# Shaping a minibinder for a STAS domain-containing protein

The target is a STAS domain-containing protein from Verrucomicrobiota.

Target sequence: MTDSTTSLYYAVTECVAWIRVQGRANCIVGVDFMTLMKELASKGHRSFTLDLRECILMDSSFLGTLAGLEQEVGIDNLKSGHHRVELAGANQRVADLIENLGLHEYFILSRELPAFPEQWIPVPPSSARNSRLLCSKMSLDAHEVIVRLNPANESKFRDVVEFLKEDVKRLEEGGNSAPPA

Starting binder: SYERLDRIIEALRDNGITPEEVIDEYEEEHGKEKAERLAWLLQQYTSREYLDEGDDEDLEIIDDLIDVILLLL

Structure prediction before any mutation:
């Protein structure tokens, strides 16, 4: 079973682009999330807040994708902290994940709920969610970011990274019997 | 191997993913009978009462578990 129950929405207010995740924040929805972020960034938005009030689970693949946004979409994550992604309404499981992986400095974890937009635009699921290869590549990149940002994570994810590399290789070979150029 | 599975289990714990959630995802992909066998194998593995032995069906279940875990991380 894939991620058919997870929904994305966005809203734009004067200073903030908002993304709402309903359901599981994982590499599958991450494909559509990254596409949305690239579109919003291309329109000049630089301040982002995730509405996680109905996000029941976030895994390390999605967290690593968030932590790597600067590289993927060209949003400057300056040391001044003005371009960090804000996470609003996150549950205890999400907060524990950030703490367990030692990544708190890369996020603003809001203690109080902001004034959320009332009008949201749904983001229809794309066919890219069905690509096991894209999901595995995104997960691999995310875990490499997590290890780069906090080297204490290397031993935790060494085998995960090795398995993901093997999975990507297998999926690329299974696609046409020859490695991609 | 046994040591690699330990590290992957630790990564699951850091993600806050429960054994029940893993077994539920496995059942969705591979069916109830294999998921019940997996639950039993995990209980034996956790107790450390058995050395890993090469039952071909059990090894396939463990390989499939790794694939499921990668979807949850």
């Amino acid at each position: 079973m894939t991620d058919s129950t997870t929904s994305l929405y966005y809203a734009v207010t004067e200073c903030v682009a908002w993304i709402r995740v309903q359901g599981r924040a994982n590499c599958i929805v991450g494909v559509d999330f990254m596409t949305l972020m690239k579109e919003l960034a291309s329109k000049g938005h630089r301040s982002f807040t995730l509405d996680l009030r109905e996000c029941i689970l976030m895994d390390s693949s999605f967290l690593g994708t968030l932590a790597g946004l600067e590289q993927e979409v060209g949003i400057d994550n300056l040391k001044s902290g003005h371009h960090r992604v804000e996470l609003a309404g996150a549950n205890q499981r999400v907060a524990d994940l950030i703490e367990n992986l030692g990544l708190h400095e890369y996020f603003i974890l809001s203690r109080e709920l902001p004034a959320f937009p009332e009008q949201w635009i749904p983001v229809p699921p794309s066919s890219a969610r069905n690509s096991r290869l894209l999901c595995s590549k995104m997960s691999l990149d995310a875990h490499e970011v997590i290890v780069r940002l906090n080297p204490a994570n290397e031993s935790k994810f060494r085998d995960v990274v090795e398995f993901l590399k093997e999975d990507v290789k297998r999926l690329e070979e299974g696609g046409n019997s020859a490695p991609p150029a | 191997s046994y040591e690699r599975l330990d590290r992957i289990i630790e990564a699951l714990r850091d993600n806050g993913i429960t054994p029940e959630e893993v077994i539920d995802e496995y059942e969705e992909e591979h069916g109830k009978e294999k998921a019940e066998r997996l639950a039993w194998l995990l209980q034996q593995y956790t107790s450390r009462e058995y050395l890993d032995e090469g039952d071909d069906e059990d090894l396939e279940i463990i390989d499939d578990l790794i694939d499921v875990i990668l979807l949850l991380l």

All structures and binding outcomes here are computed predictions, with no laboratory measurement behind them.

## The hydrophobic patch and its surroundings

The binder's Ile66, in helix 4, rests against target Phe163. What does Ile66→Met do? Predicted binding stays about level, so the starting binder remains the template, the best design so far. The pose shifts and methionine reaches target Val160 as well as Phe163, but the extra contact brings no evident benefit.

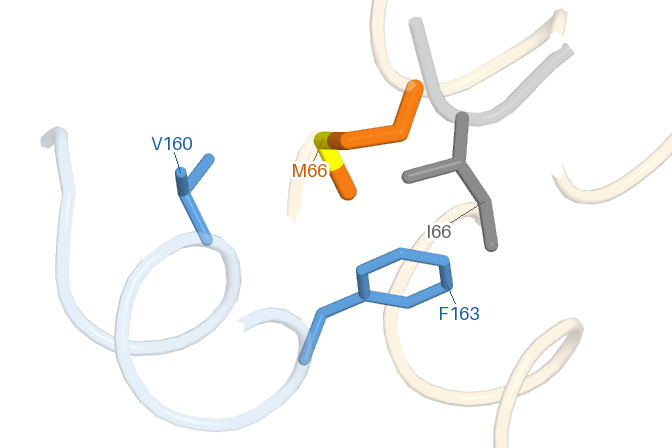
Ile66→Met beside target Val160 and Phe163, with the old binder overlaid on the new pose, the old side chain gray, the new one orange and target residues blue. These views use one predicted model apiece and draw its polar contacts as dashes; only those that persist from model to model count as bonds in the text.

Binder Arg13, in helix 1, has no lasting contact with the target. Does Arg13→Thr matter? The change is computed to be neutral and is not kept. Threonine only grazes target Asn100, suggesting that this side chain contributes little.

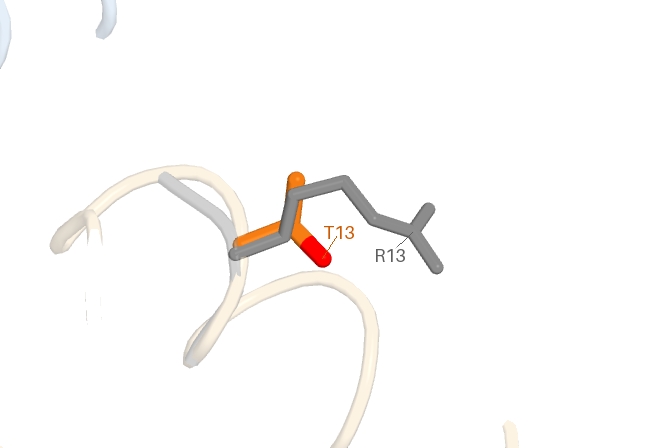
Arg13→Thr, with no target residue near enough to draw.

Neither loop residue Ile17 nor Trp40 in helix 3 steadily touches the target. What comes of pairing Ile17→Val with Trp40→Glu? This design is a better predicted binder and becomes the template. Val17 brushes target Arg93, Glu40 finds no partner, and binder Arg4 gains a salt bridge to target Glu162. The contacts offer no clear explanation, and neither change can be credited alone.

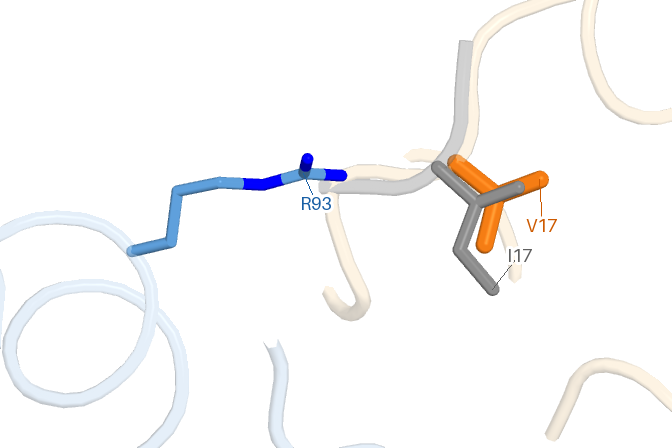
Ile17→Val near target Arg93.

Binder Leu72, in helix 4, only skims target Asp59. How does Leu72→Ala fare? It is computed to be unfavorable and is dropped. The binder can no longer be placed reliably on the target. So faint a contact hardly explains this; perhaps leucine supports the binder's own fold.

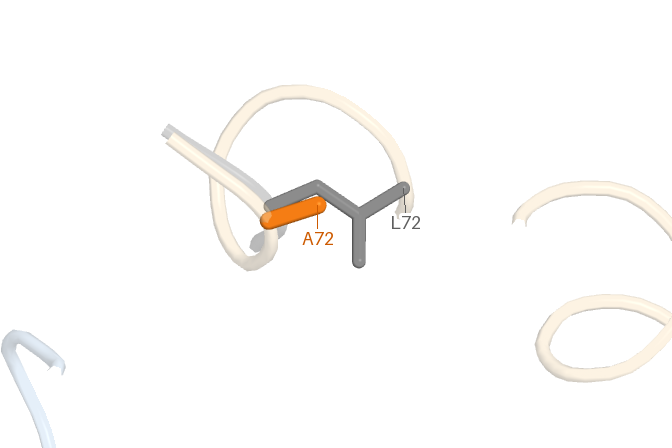
Leu72→Ala, with no target residue in drawing range.

## Helix 1 and the end of helix 4

Binder Asn15, in helix 1, lies against target Ser60 and hydrogen-bonds to its backbone and side chain. What happens with Asn15→Ser? The result is a poorer predicted binder, so asparagine stays. Serine loses those bonds and merely brushes target Met58 and Leu97. Though polar, it is probably too short to stand in for the amide.

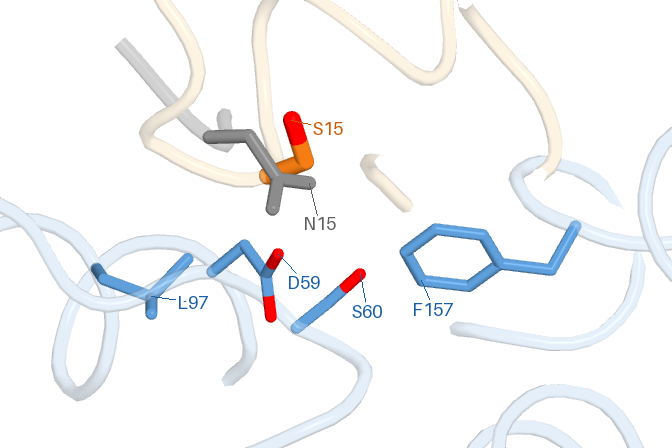
Asn15→Ser among target Asp59, Ser60, Leu97 and Phe157.

In the same helix, binder Arg4 leans on target Asp159 and Phe163 and forms salt bridges with Asp159 and Glu162. What follows from Arg4→Asp? The change is computed to be unfavorable and is discarded. No dependable pose emerges, plausibly because a negative charge now faces an acidic surface.

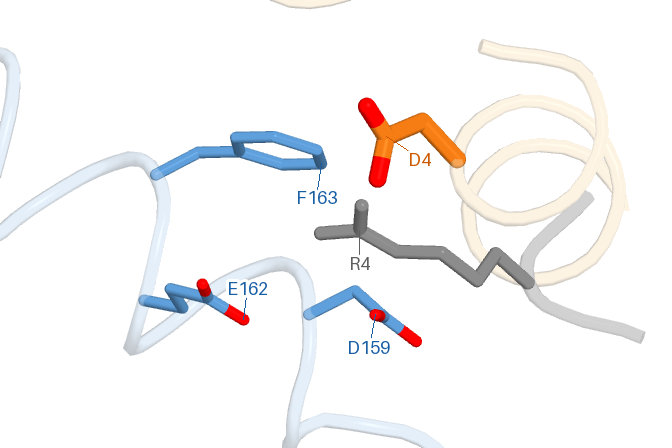
Arg4→Asp, overlaid on the earlier pose, with target Asp159, Glu162 and Phe163.

In binder helix 4, Ile66 touches target Phe163, while Leu70 nestles among target Val160, Phe163 and Leu164. What about Ile66→Met together with Leu70→Asp? This is a far poorer predicted binder, and the template stands. Its placement is too uncertain to assign contacts. Since Met66 was tolerated earlier, the likely cause is Asp70: burying a charge among hydrophobic side chains is costly.

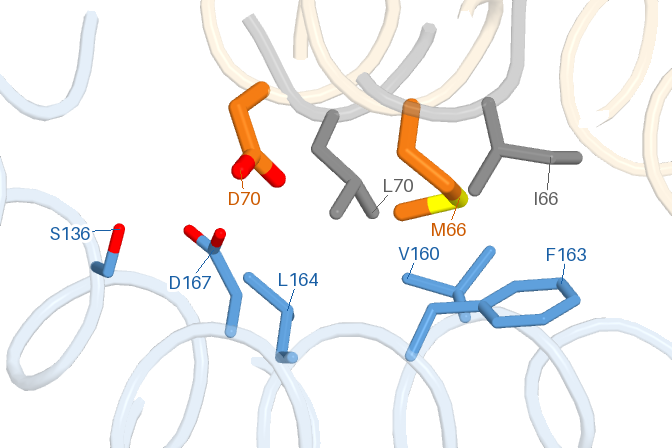
Leu70→Asp and Ile66→Met, overlaid on the earlier pose, with target Val160, Phe163, Leu164 and Asp167.

The binder's terminal Leu73 contacts target Val160, and its backbone hydrogen-bonds to target Ser61. Where does Leu73→Val lead? It is computed to be favorable and joins the template. Valine keeps both interactions, adding contact with target Phe157 and a backbone hydrogen bond to target Asp59. A shorter hydrophobic side chain may let the terminus settle closer. Meanwhile, binder Arg4 trades its salt bridge with target Glu162 for one with Glu166.

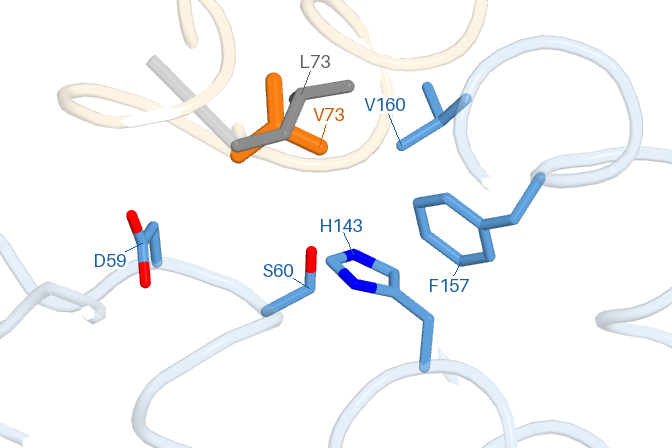
Leu73→Val with target Asp59, Ser60, His143, Phe157 and Val160.

## Helix 2 and the face around target Phe163

Binder Glu21, in helix 2, forms a salt bridge with target Arg93. What is the effect of Glu21→Gln? The design is a far poorer predicted binder and is set aside. Gln21 holds no steady contact, and binder Asn15 loses its packing against target Asp59 and Ser60. Glutamine is nearly the size of glutamate, so the charge is probably what counts.

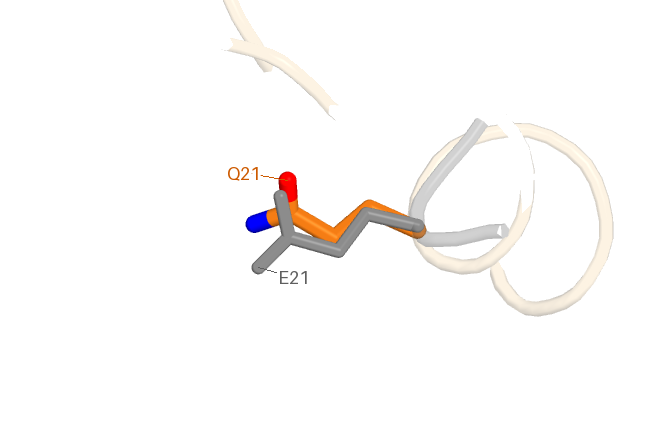
Glu21→Gln, with the old binder overlaid on the new pose and no target residue close enough to show.

Farther along that helix, binder Glu29 lightly touches target Met1. How does Glu29→Ala compare? Computed binding is essentially unchanged, and the template keeps Glu29. Alanine has no stable contact, but there was apparently little to lose.

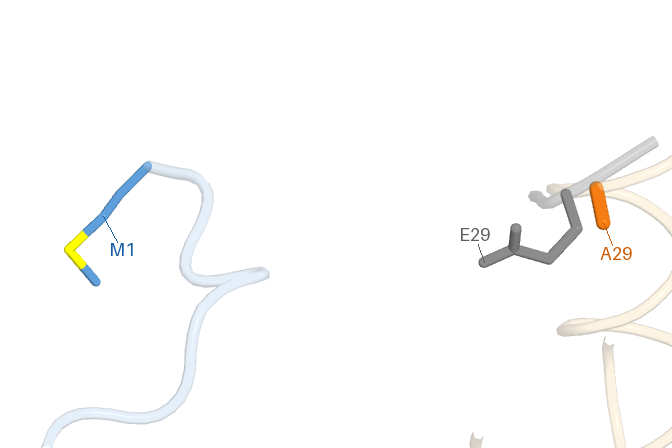
Glu29→Ala near target Met1.

Binder Ile62, in helix 4, just reaches target Phe163. What does Ile62→Met bring? A poorer predicted binder results, and isoleucine stays. Methionine makes no lasting contact, the bridge from binder Arg4 to target Glu166 disappears, and binder Asp67 sits near the like-charged target Asp167. The effect may be indirect, through altered helix packing.

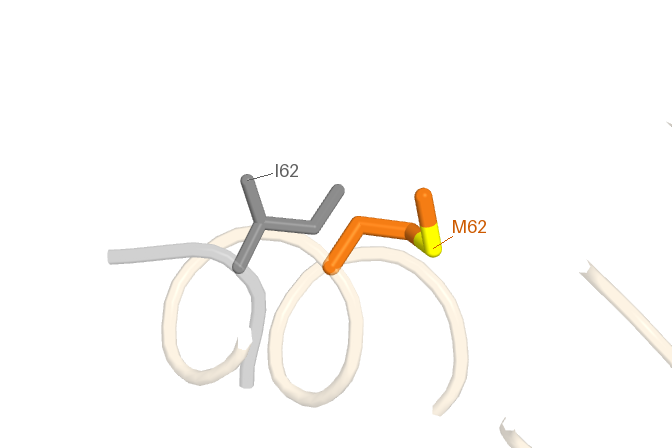
Ile62→Met, with no target residue near enough to appear.

Binder Asp14, in helix 1, lies against target Lys156 and hydrogen-bonds through its backbone to target Asn100, while binder Glu21 pairs with target Arg93. What if Asp14→Asn accompanies Glu21→Gln? The pair is computed to be strongly unfavorable and is not kept. The binder takes a different pose, in which neither residue has a steady partner. Glu21→Gln was very damaging alone, so the role of Asn14 cannot be judged.

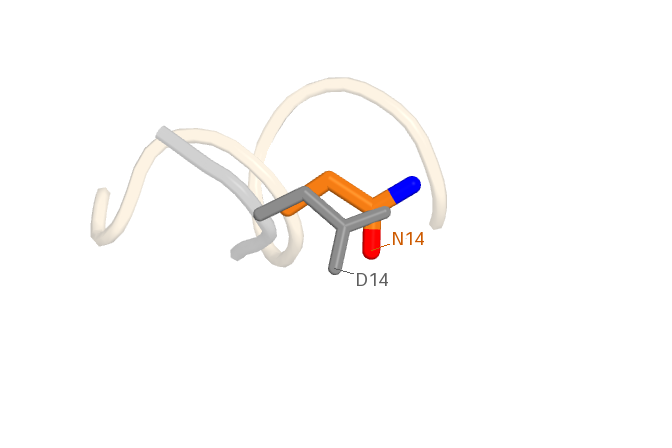
Asp14→Asn, with the old binder overlaid on the new pose and no target residue within drawing range.

In binder helix 1, Arg4 and Ile8 both touch target Phe163, and Arg4 bridges to target Glu166. How do Arg4→Tyr and Ile8→Trp fare together? They give a poorer predicted binder, leaving the template as it is. Tryptophan spreads across target Asp159, Val160 and Phe163, but tyrosine only grazes Asp159. Losing the positive charge may be to blame, as with Arg4→Asp, though tryptophan's bulk could also contribute.

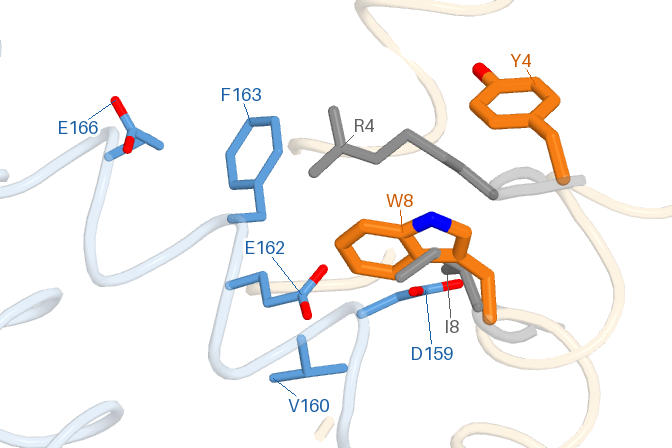
Ile8→Trp and Arg4→Tyr with target Asp159, Val160, Glu162, Phe163 and Glu166.

## Around target Asn26, Ser60 and Lys156

Binder Leu71, in helix 4, hydrogen-bonds through its backbone to target Asn26. What does Leu71→Glu do? It is computed to be unfavorable and is dropped. Yet glutamate keeps that bond, adds another to Asn26, forms a salt bridge with target Arg24 and touches target Ile28. Losses elsewhere may outweigh these gains: binder Asp67 gives up a salt bridge to target Arg132, and binder Asn15 its packing against target Asp59 and Leu97.

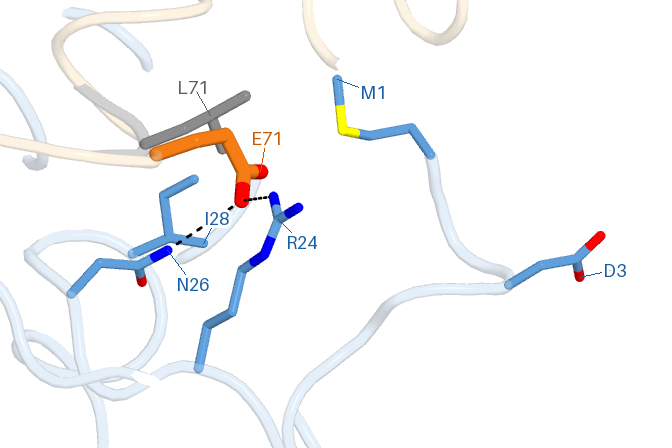
Leu71→Glu with target Met1, Asp3, Arg24, Asn26 and Ile28.

Starting again from Leu71 and its backbone bond to target Asn26, what about Leu71→Ile? Predicted binding is about the same, and leucine remains. The bond survives, as seems reasonable for a backbone interaction when one hydrophobic side chain replaces a similar one.

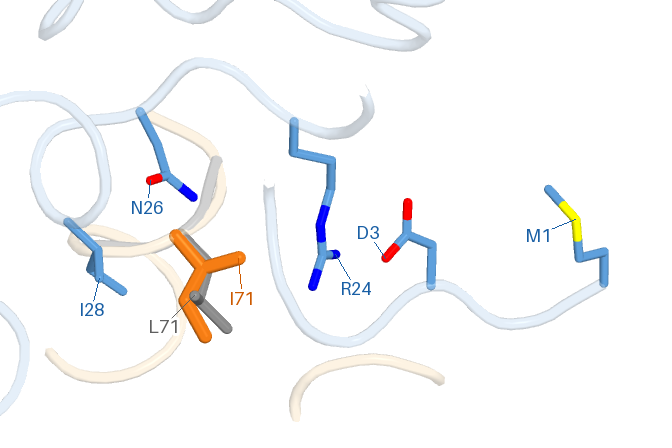
Leu71→Ile with target Met1, Asp3, Arg24, Asn26 and Ile28.

Binder Asn15 hydrogen-bonds to target Ser60 and fits against Asp59, Ser60 and Leu97, while binder Leu71 bonds to target Asn26. What happens when Asn15→Ala joins Leu71→Met? The design is a poorer predicted binder and is not carried forward. In a shifted pose, Ala15 has only a backbone-to-backbone bond with target Ser60, and Met71 leaves Asn26 for target Arg132. The missing amide is a plausible cause, echoing Asn15→Ser, but neither change is tested alone.

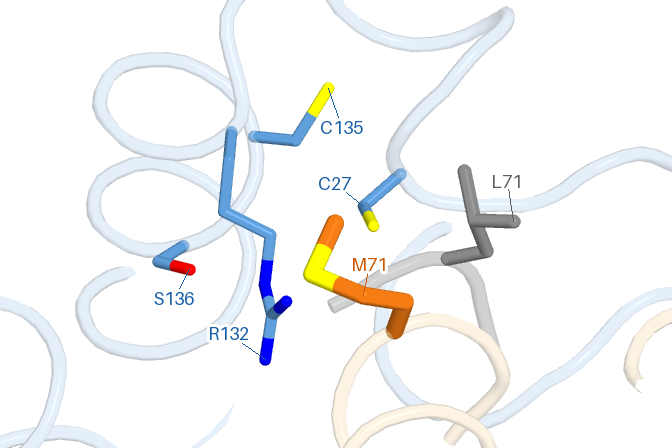
Leu71→Met, with the old binder overlaid on the new pose, beside target Cys27, Arg132, Cys135 and Ser136.

Binder Asp14 rests on target Lys156, its backbone bonded to target Asn100. How does Asp14→Tyr turn out? It yields a better predicted binder, which becomes the template. Tyrosine retains both interactions, and its ring may offer a broader surface to the lysine's hydrocarbon stem. Binder Arg7 also gains a salt bridge to target Glu162 and contact with Phe163, though some packing is lost elsewhere, so the cause is uncertain.

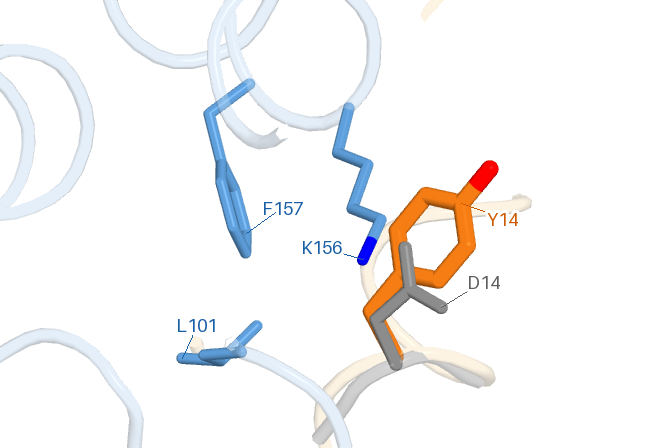
Asp14→Tyr with target Leu101, Lys156 and Phe157.

## The whole interface

The best design carries Asp14→Tyr, Ile17→Val, Trp40→Glu and Leu73→Val. It is a far better predicted binder than the start, with a confidently modelled interface.

Its sequence: SYERLDRIIEALRYNGVTPEEVIDEYEEEHGKEKAERLAELLQQYTSREYLDEGDDEDLEIIDDLIDVILLLV

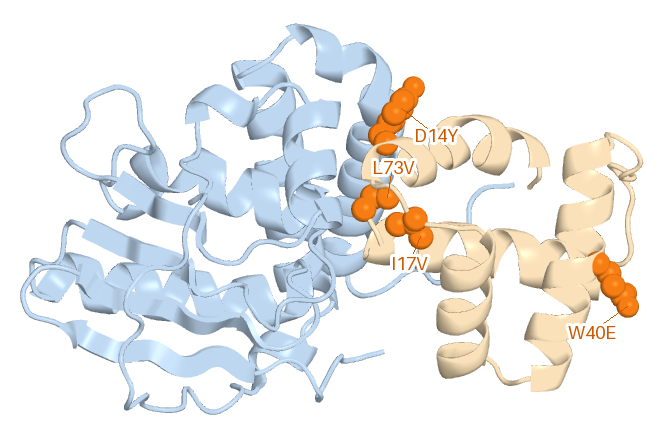
The final complex, with the target pale blue, the binder pale orange and side chains that differ from the start as orange spheres.

The predictions favor a binder that covers target Val160, Phe163 and Leu164 with hydrophobic side chains, here Ile8, Ile66 and Leu70, with a compact valine at position 73. Around that patch they favor complementary charges: binder Glu21 facing target Arg93, and binder Arg4 and Arg7 facing target Asp159, Glu162 and Glu166. Binder position 15 does best with asparagine bonded to target Ser60, and position 14 with tyrosine against target Lys156. Binder Val17 and Glu40 are supported only as a pair.

Above all, the predictions argue against neutralizing binder Glu21 or, most likely, putting a charge at position 70. They also disfavor an acid at binder position 4 or 71, a shorter side chain at 15, and the changes Ile62→Met and Leu72→Ala, even though those two positions scarcely meet the target.